The starting design was an 89-residue minibinder that laid its third and fourth helices against the Holliday junction resolvase RusA, a prophage-encoded endonuclease from Brevibacterium. All structures and binding effects described here were inferred by computation, not observed.

Target sequence: MTELIVDIHKDMWQTANDRTHWARKAKRTKAVRLLANMTARSQKLTVPTPCIAIAQIGYLAADKSRVDVDNAQPTLKAVIDGITDAGAWADDDSKSVGEISYRRGPRSPVKDHYRIHLKFIDQHVPF

Starting binder sequence: DDLAEEFAEAIRSGELDDEDKEKLLVRFAEEVEDVDSDDEAEQKMMRFMEVLEKVEDSDDEKIRELARKLMELFQEAAQIMLVKIFFND

Folding the sequences together gives this model.
Amino acid sequence: MTELIVDIHKDMWQTANDRTHWARKAKRTKAVRLLANMTARSQKLTVPTPCIAIAQIGYLAADKSRVDVDNAQPTLKAVIDGITDAGAWADDDSKSVGEISYRRGPRSPVKDHYRIHLKFIDQHVPF
Amino acid sequence: DDLAEEFAEAIRSGELDDEDKEKLLVRFAEEVEDVDSDDEAEQKMMRFMEVLEKVEDSDDEKIRELARKLMELFQEAAQIMLVKIFFND
Repeated sequence: MTELIVDIHKDMWQTANDRTHWARKAKRTKAVRLLANMTARSQKLTVPTPCIAIAQIGYLAADKSRVDVDNAQPTLKAVIDGITDAGAWADDDSKSVGEISYRRGPRSPVKDHYRIHLKFIDQHVPF
Repeated sequence: DDLAEEFAEAIRSGELDDEDKEKLLVRFAEEVEDVDSDDEAEQKMMRFMEVLEKVEDSDDEKIRELARKLMELFQEAAQIMLVKIFFND
């Protein structure tokens, strides 16, 4: 199973409900995208194509009721874009993630960091 | 950039202890923090990563392992540097 773990400092994390100024949102997106690029390259990630992705989201606290995993979507998109920038997809010509599902994962083990744990499931159809 | 190539040569020598590795990363972080634009900072970080990637291809197992350990430290430092650079105050 192909996996990627990106631990994202709380100051870089962006939620769908964030009312922050657009320039700060753009900076967060750029920072997360760059971090994911570097992380993918450092482990020489190669993702099977086509694939299904499962994203397990680790939050800062054993949660108090802000569990909405949909709030992670902007940050997850930046991570996927970073993986693309790293050239990690096995097929050079296309972005090959057919489906991404979001799930709440275990609490993040890294202080002041959210965790995006991506698991990629190969969907290559055998002959 | 000459600093990235200096790191490559230092790593290839195989004479870096843990204190030397931290000093090299601190020097790199200082260089990245001195730039005036996000794009330049990004380019320097990516260049340093490219240097480490080349050294990881060394024929010498000791040098490969050293480069791999430095890559791990670089990734840990990168999160902090990204916060400083992109959200500095």

Binder helix 3 ran along a target helix, covering L34 and M38 with nonpolar side chains and forming salt bridges to K30 and R41. Helix 4 lay against the same target helix and also reached D7, H9, M12 and H113. Each trial made swaps in the template, the best design so far, and was compared with it.

In the first trial, the binder was altered by D39→E, and its predicted grip stayed about as it was. The longer acid in helix 3 kept the salt bridge to the target's K30, so either length seemed to serve. The template remained the starting design.

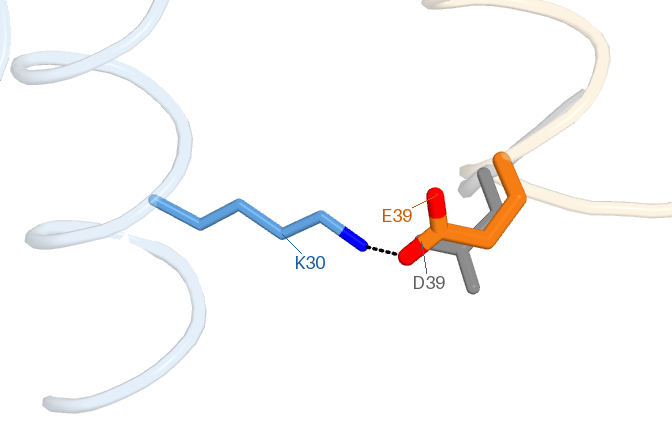
D39→E beside target K30, with the old side chain in gray, the new one in orange and target residues in blue. The close-ups each come from a single predicted structure, whose polar contacts are dashed; the text goes by what most predictions agree on, which may be fewer bonds.

The variant combining M45→I and Q79→N showed better predicted binding. In helix 3, I45 rested on the target's M38 as methionine had. In helix 4, the shorter N79 kept a hydrogen bond to the backbone of target D7 and added one to that of H9, while giving up the one to H113. A short amide may suit this exposed strand backbone, though neither swap was tested alone. Both entered the template.

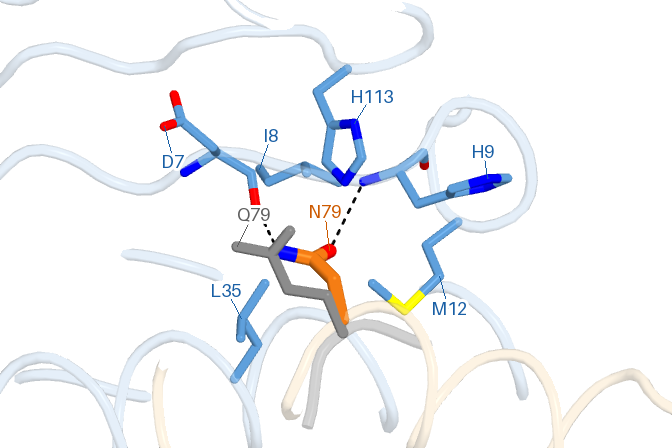
Q79→N among target D7, H9, L35 and H113.

In predicted binding, the I80→L variant was essentially unchanged. Both side chains only grazed the target's H9 from helix 4, so reshaping this one had little to offer. The template kept I80.

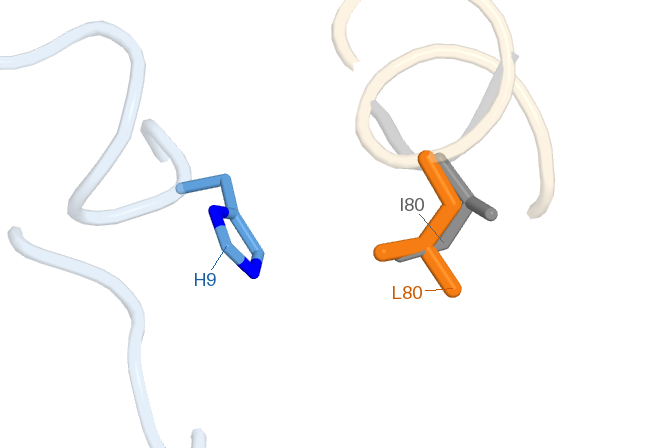
I80→L near target H9.

The models suggested that E72→P weakened binding. Neither residue made steady contact with the target, but the binder's N79 lost its hydrogen bonds to the strand backbone, and its F74 left target M38. Proline cannot donate a helical hydrogen bond, so it may have distorted helix 4. The swap was dropped.

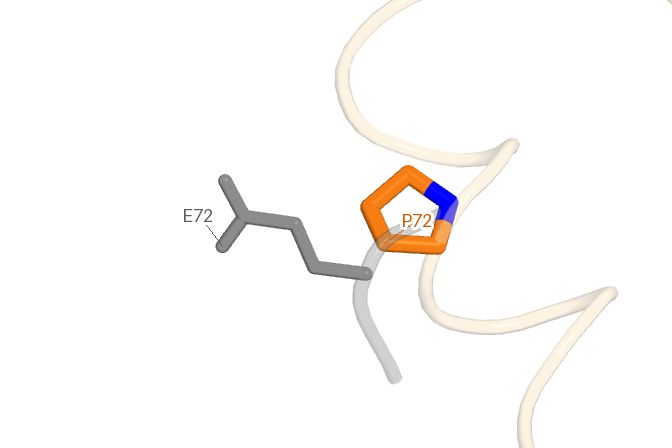
E72→P, with no target residue close enough to be drawn.

F86→V probably impaired binding, going by the prediction. Near the end of helix 4, the phenylalanine ring had covered the target's K30, A31 and L34, whereas valine touched K27 and R28 instead. The small branched side chain apparently could not fill the same patch, and F86 stayed.

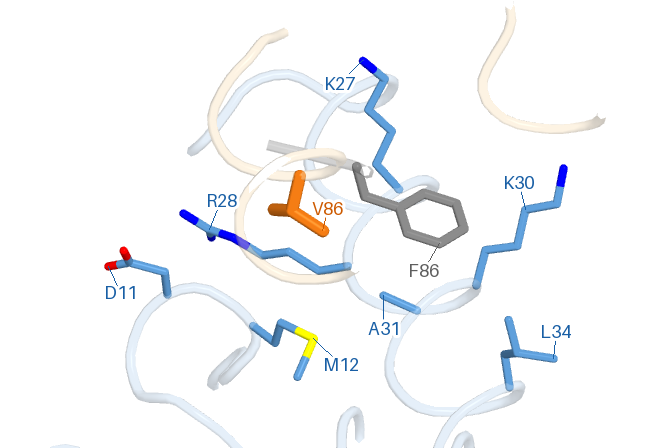
F86→V with target K27, R28, K30, A31 and L34.

The binder was next altered by E42→W and M71→F, and its predicted grip loosened greatly. E42 in helix 3 had leaned on the target's L34, and M71 in helix 4 on S42. With the aromatics in place, the complex could not be modelled reliably. Crowding was plausible, but neither swap could be singled out, and both were discarded.

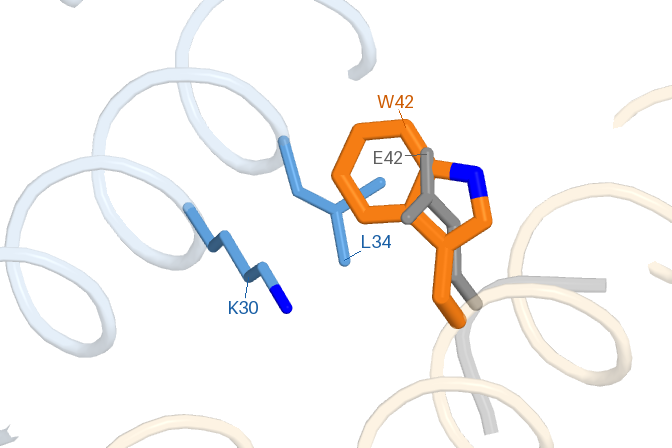
E42→W near target K30 and L34.

The variant with E53→D and F87→L showed about the same computed binding. In helix 3, the shorter D53 lost the salt bridge to target R41. At the tip of helix 4, L87 kept the contacts with target M12, K27 and R28, and also touched R24, hydrogen-bonding to it through its own backbone. A loss and a gain may have cancelled, or both may have been minor. Neither swap was kept.

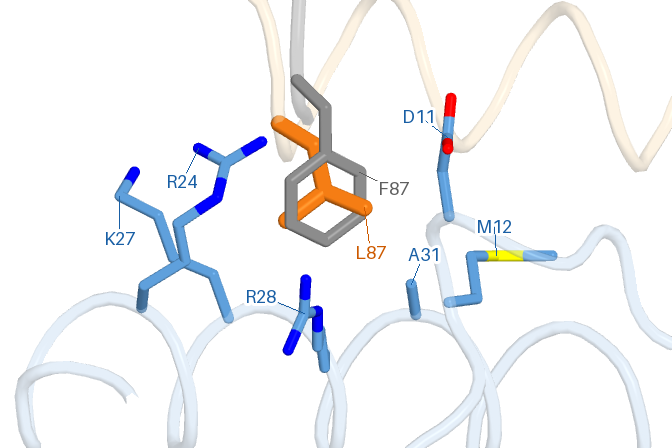
F87→L among target M12, R24, K27 and R28.

Binding-wise, the D39→Y variant was predicted to be little changed. Tyrosine gave up the salt bridge to target K30 and found no lasting contact of its own, which suggested that this charge pair contributed little. The template retained D39.

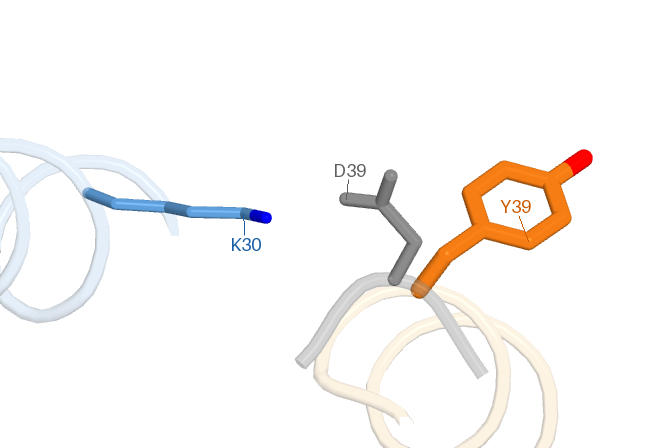
D39→Y beside target K30.

The prediction was that L82→N weakened binding severely. Leucine had nestled against the target's L34 and L35 from helix 4, and with asparagine no dependable binding arrangement emerged. Burying an amide against leucines strips away its water without supplying hydrogen-bond partners, a likely reason for the result. L82 stayed.

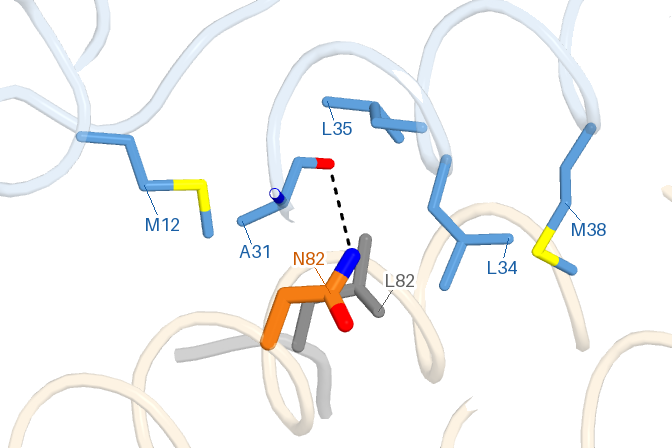
L82→N among target M12, A31, L34, L35 and M38.

Q75→M probably improved binding, according to the models. Glutamine in helix 4 had touched and hydrogen-bonded to the target's T39, while methionine spread across M38, T39 and S42. The broader nonpolar contact seemed worth more than the hydrogen bond, and M75 joined the template.

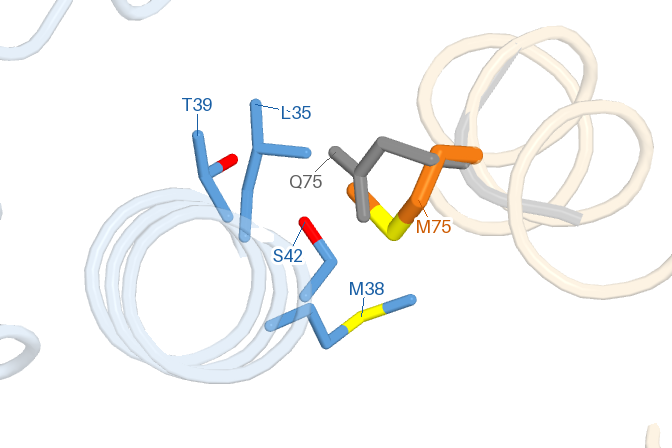
Q75→M with target L35, M38, T39 and S42.

Altering the binder by N79→Y loosened its predicted grip. Tyrosine kept a hydrogen bond to the backbone of target H9, gained one to H113 and reached L35, but lost the one to the backbone of D7. The binder's V83 also came away from target D11 and M12, hinting that the ring pushed helix 4 outward. N79 was retained.

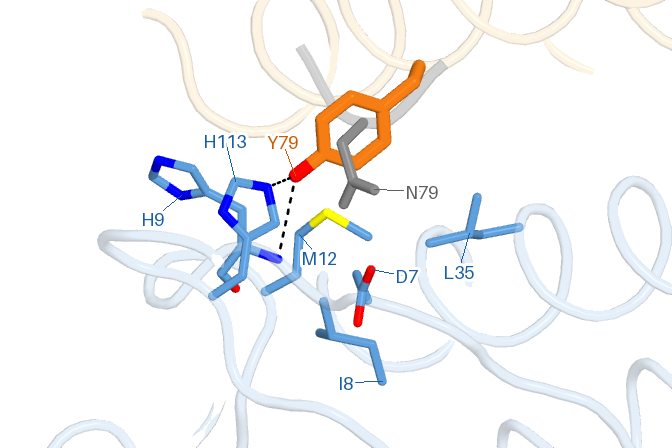
N79→Y among target D7, H9, L35 and H113.

The F86→M variant showed poorer predicted binding. Methionine touched only the target's A31, losing K30, L34 and a hydrogen bond from the binder backbone to K27. The binder's N79 also slipped off target H9 and H113. Together with the valine result, this suggested that the position needed the ring's breadth as well as its nonpolar character. The template kept F86.

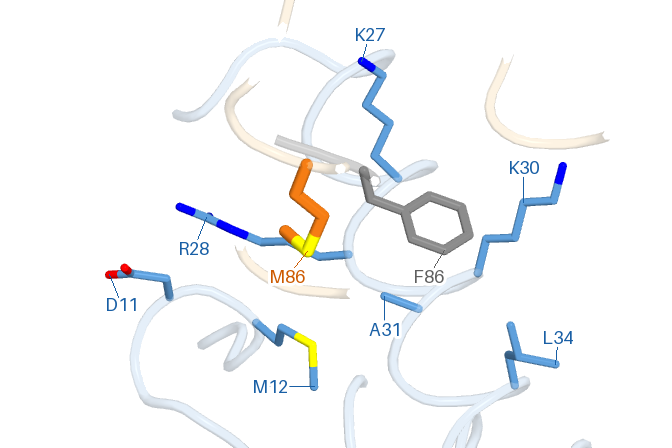
F86→M with target K27, K30, A31 and L34.

In computed binding, the K21→M variant was improved. This position in helix 2 had no steady target contact before or after. A salt bridge appeared elsewhere, between binder D38 and target K27, but the contacts did not explain how the swap helped. M21 was carried forward.

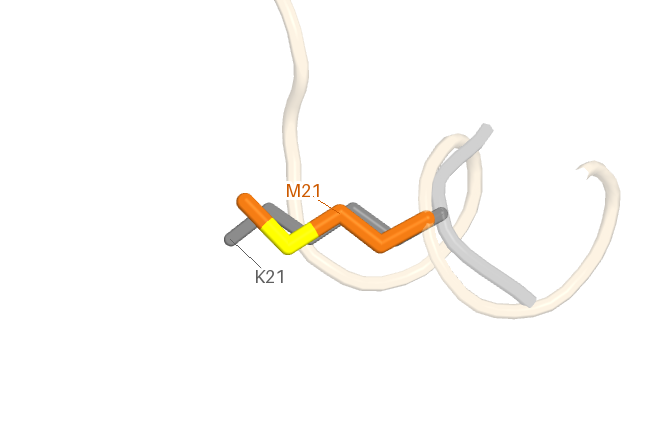
K21→M, with no target residue near enough to be shown.

The models indicated that M49→Y and F87→Y together weakened binding sharply. In helix 3, Y49 kept the contacts with target M38 and S42, added R41 and hydrogen-bonded to the backbone of S42, but the binder's M71 and M75 both lost touch with S42. Y87 left target R24, K27 and R28 for D11. Either tyrosine could have disturbed the fit, and both were dropped.

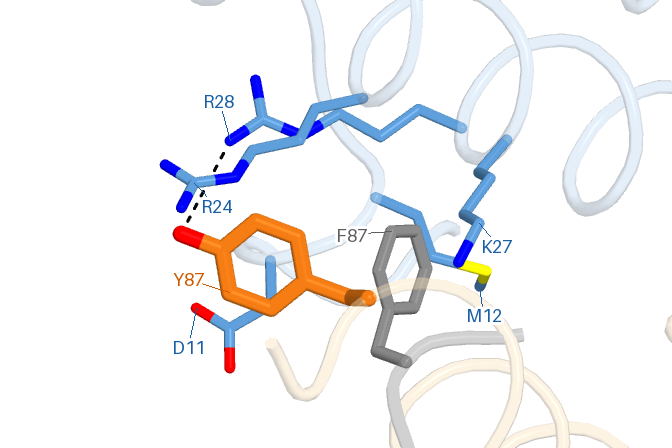
F87→Y among target D11, M12, R24, K27 and R28.

F87→I probably improved binding, as modelled. Isoleucine stayed against the target's K27 and R28 and exchanged R24 for M12. A compact branched side chain may have fitted well between that methionine and the nonpolar stems of the basic residues. Leucine had made similar contacts without a net gain, though alongside another swap, so the reason remained uncertain. I87 entered the template.

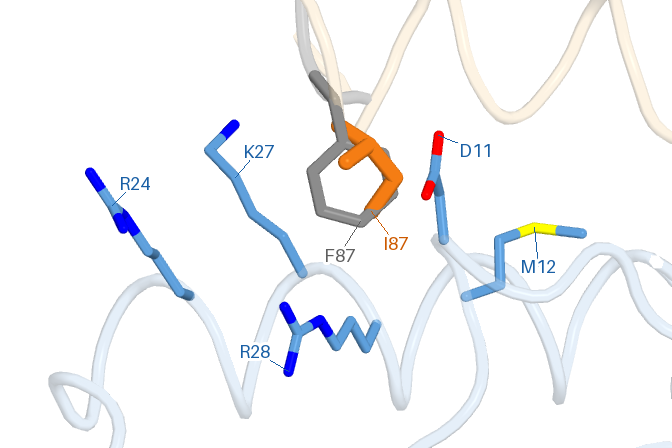
F87→I among target M12, R24, K27 and R28.

The binder was altered by M49→F and V83→L, which loosened its predicted grip. F49 added target R41 to its contacts, while the binder's M46 lost both N37 and R41. In helix 4, L83 touched target H9, D11 and M12 just as valine had. Extra bulk at either site may have been unwelcome, and neither swap was kept.

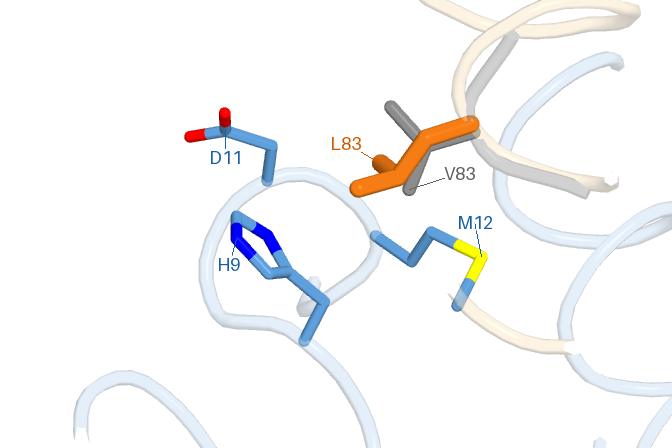
V83→L with target H9, D11 and M12.

The M81→I variant showed much the same predicted binding. Methionine in helix 4 had only brushed the target's M38, and isoleucine made no regular contact, so there seemed little to lose. The template was left alone.

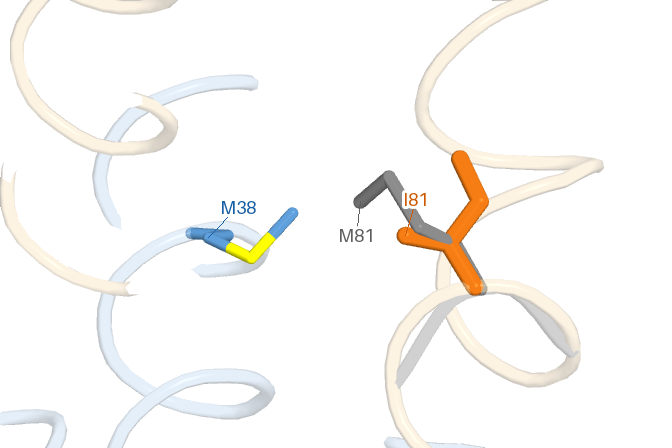
M81→I near target M38.

Binding-wise, the variant with E56→Q and A77→S was computed to be about unchanged. Removing the charge in helix 3 broke a salt bridge to K44, in a target loop, while binder position 77 in helix 4 stayed clear of the target. This peripheral ion pair appeared dispensable. Neither swap was adopted.

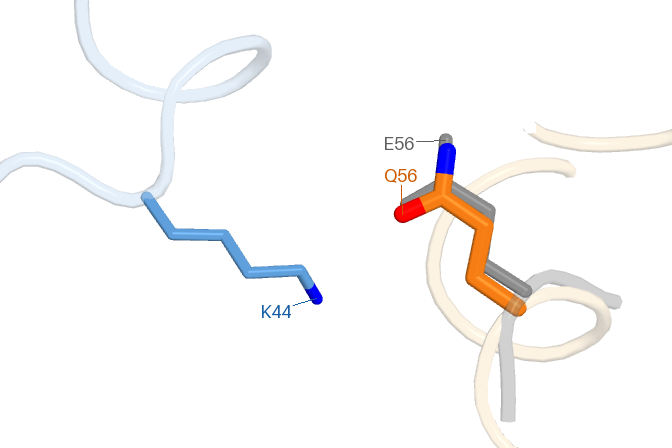
E56→Q beside target K44.

The prediction was that M49→H weakened binding greatly. Histidine hydrogen-bonded to target S42 and the backbone of M38, and touched M38 and R41, but the binder's M75 lost contact with S42. The new bonds may not have repaid the cost of a rigid, polar ring where flexible methionine had lain. Every ring tried here belonged to a poorer variant, although only histidine was tested alone. M49 stayed.

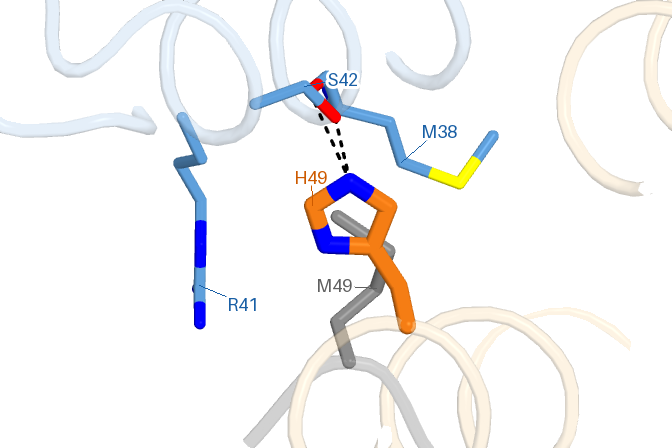
M49→H with target M38, R41 and S42.

The best design overall carried K21→M, M45→I, Q75→M, Q79→N and F87→I. It was predicted to bind far better than the starting design, with a confidently modelled interface.

Final binder sequence: DDLAEEFAEAIRSGELDDEDMEKLLVRFAEEVEDVDSDDEAEQKIMRFMEVLEKVEDSDDEKIRELARKLMELFMEAANIMLVKIFIND

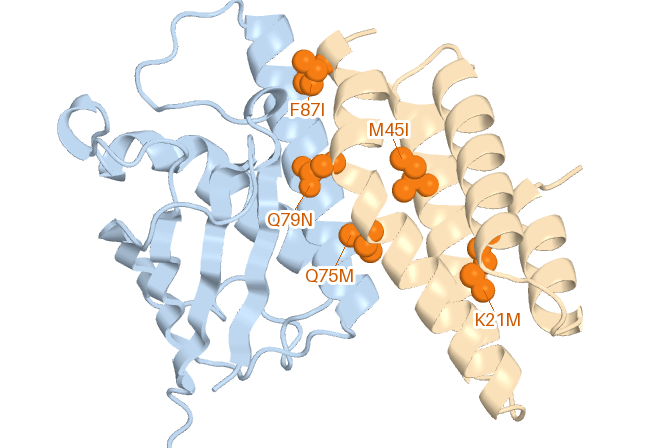
The final complex, with the target in pale blue, the binder in pale orange and side chains that differ from the start as orange spheres.

Taken together, the predictions favored a binder that covered the target helix around A31, L34, L35 and M38 with well-fitted nonpolar side chains. On the binder, that meant leucine at 82, a broad phenylalanine at 86, and flexible methionines at 49 and 75 over target M38 and S42, accompanied by I45, M46, M71 and F74. Toward the target's strand and M12, they favored a short amide at binder position 79 to hydrogen-bond with the backbone of D7 and H9, with valine retained at 83 and a compact isoleucine at 87. The salt bridges from binder positions 39, 53 and 56 appeared to matter less.

The predictions argued against a polar residue at binder position 82, rings at 49 or 79, smaller side chains at 86, proline within helix 4, and the paired aromatics at 42 and 71. New hydrogen bonds were no guarantee of better predicted binding, particularly when neighboring binder residues lost their own contacts.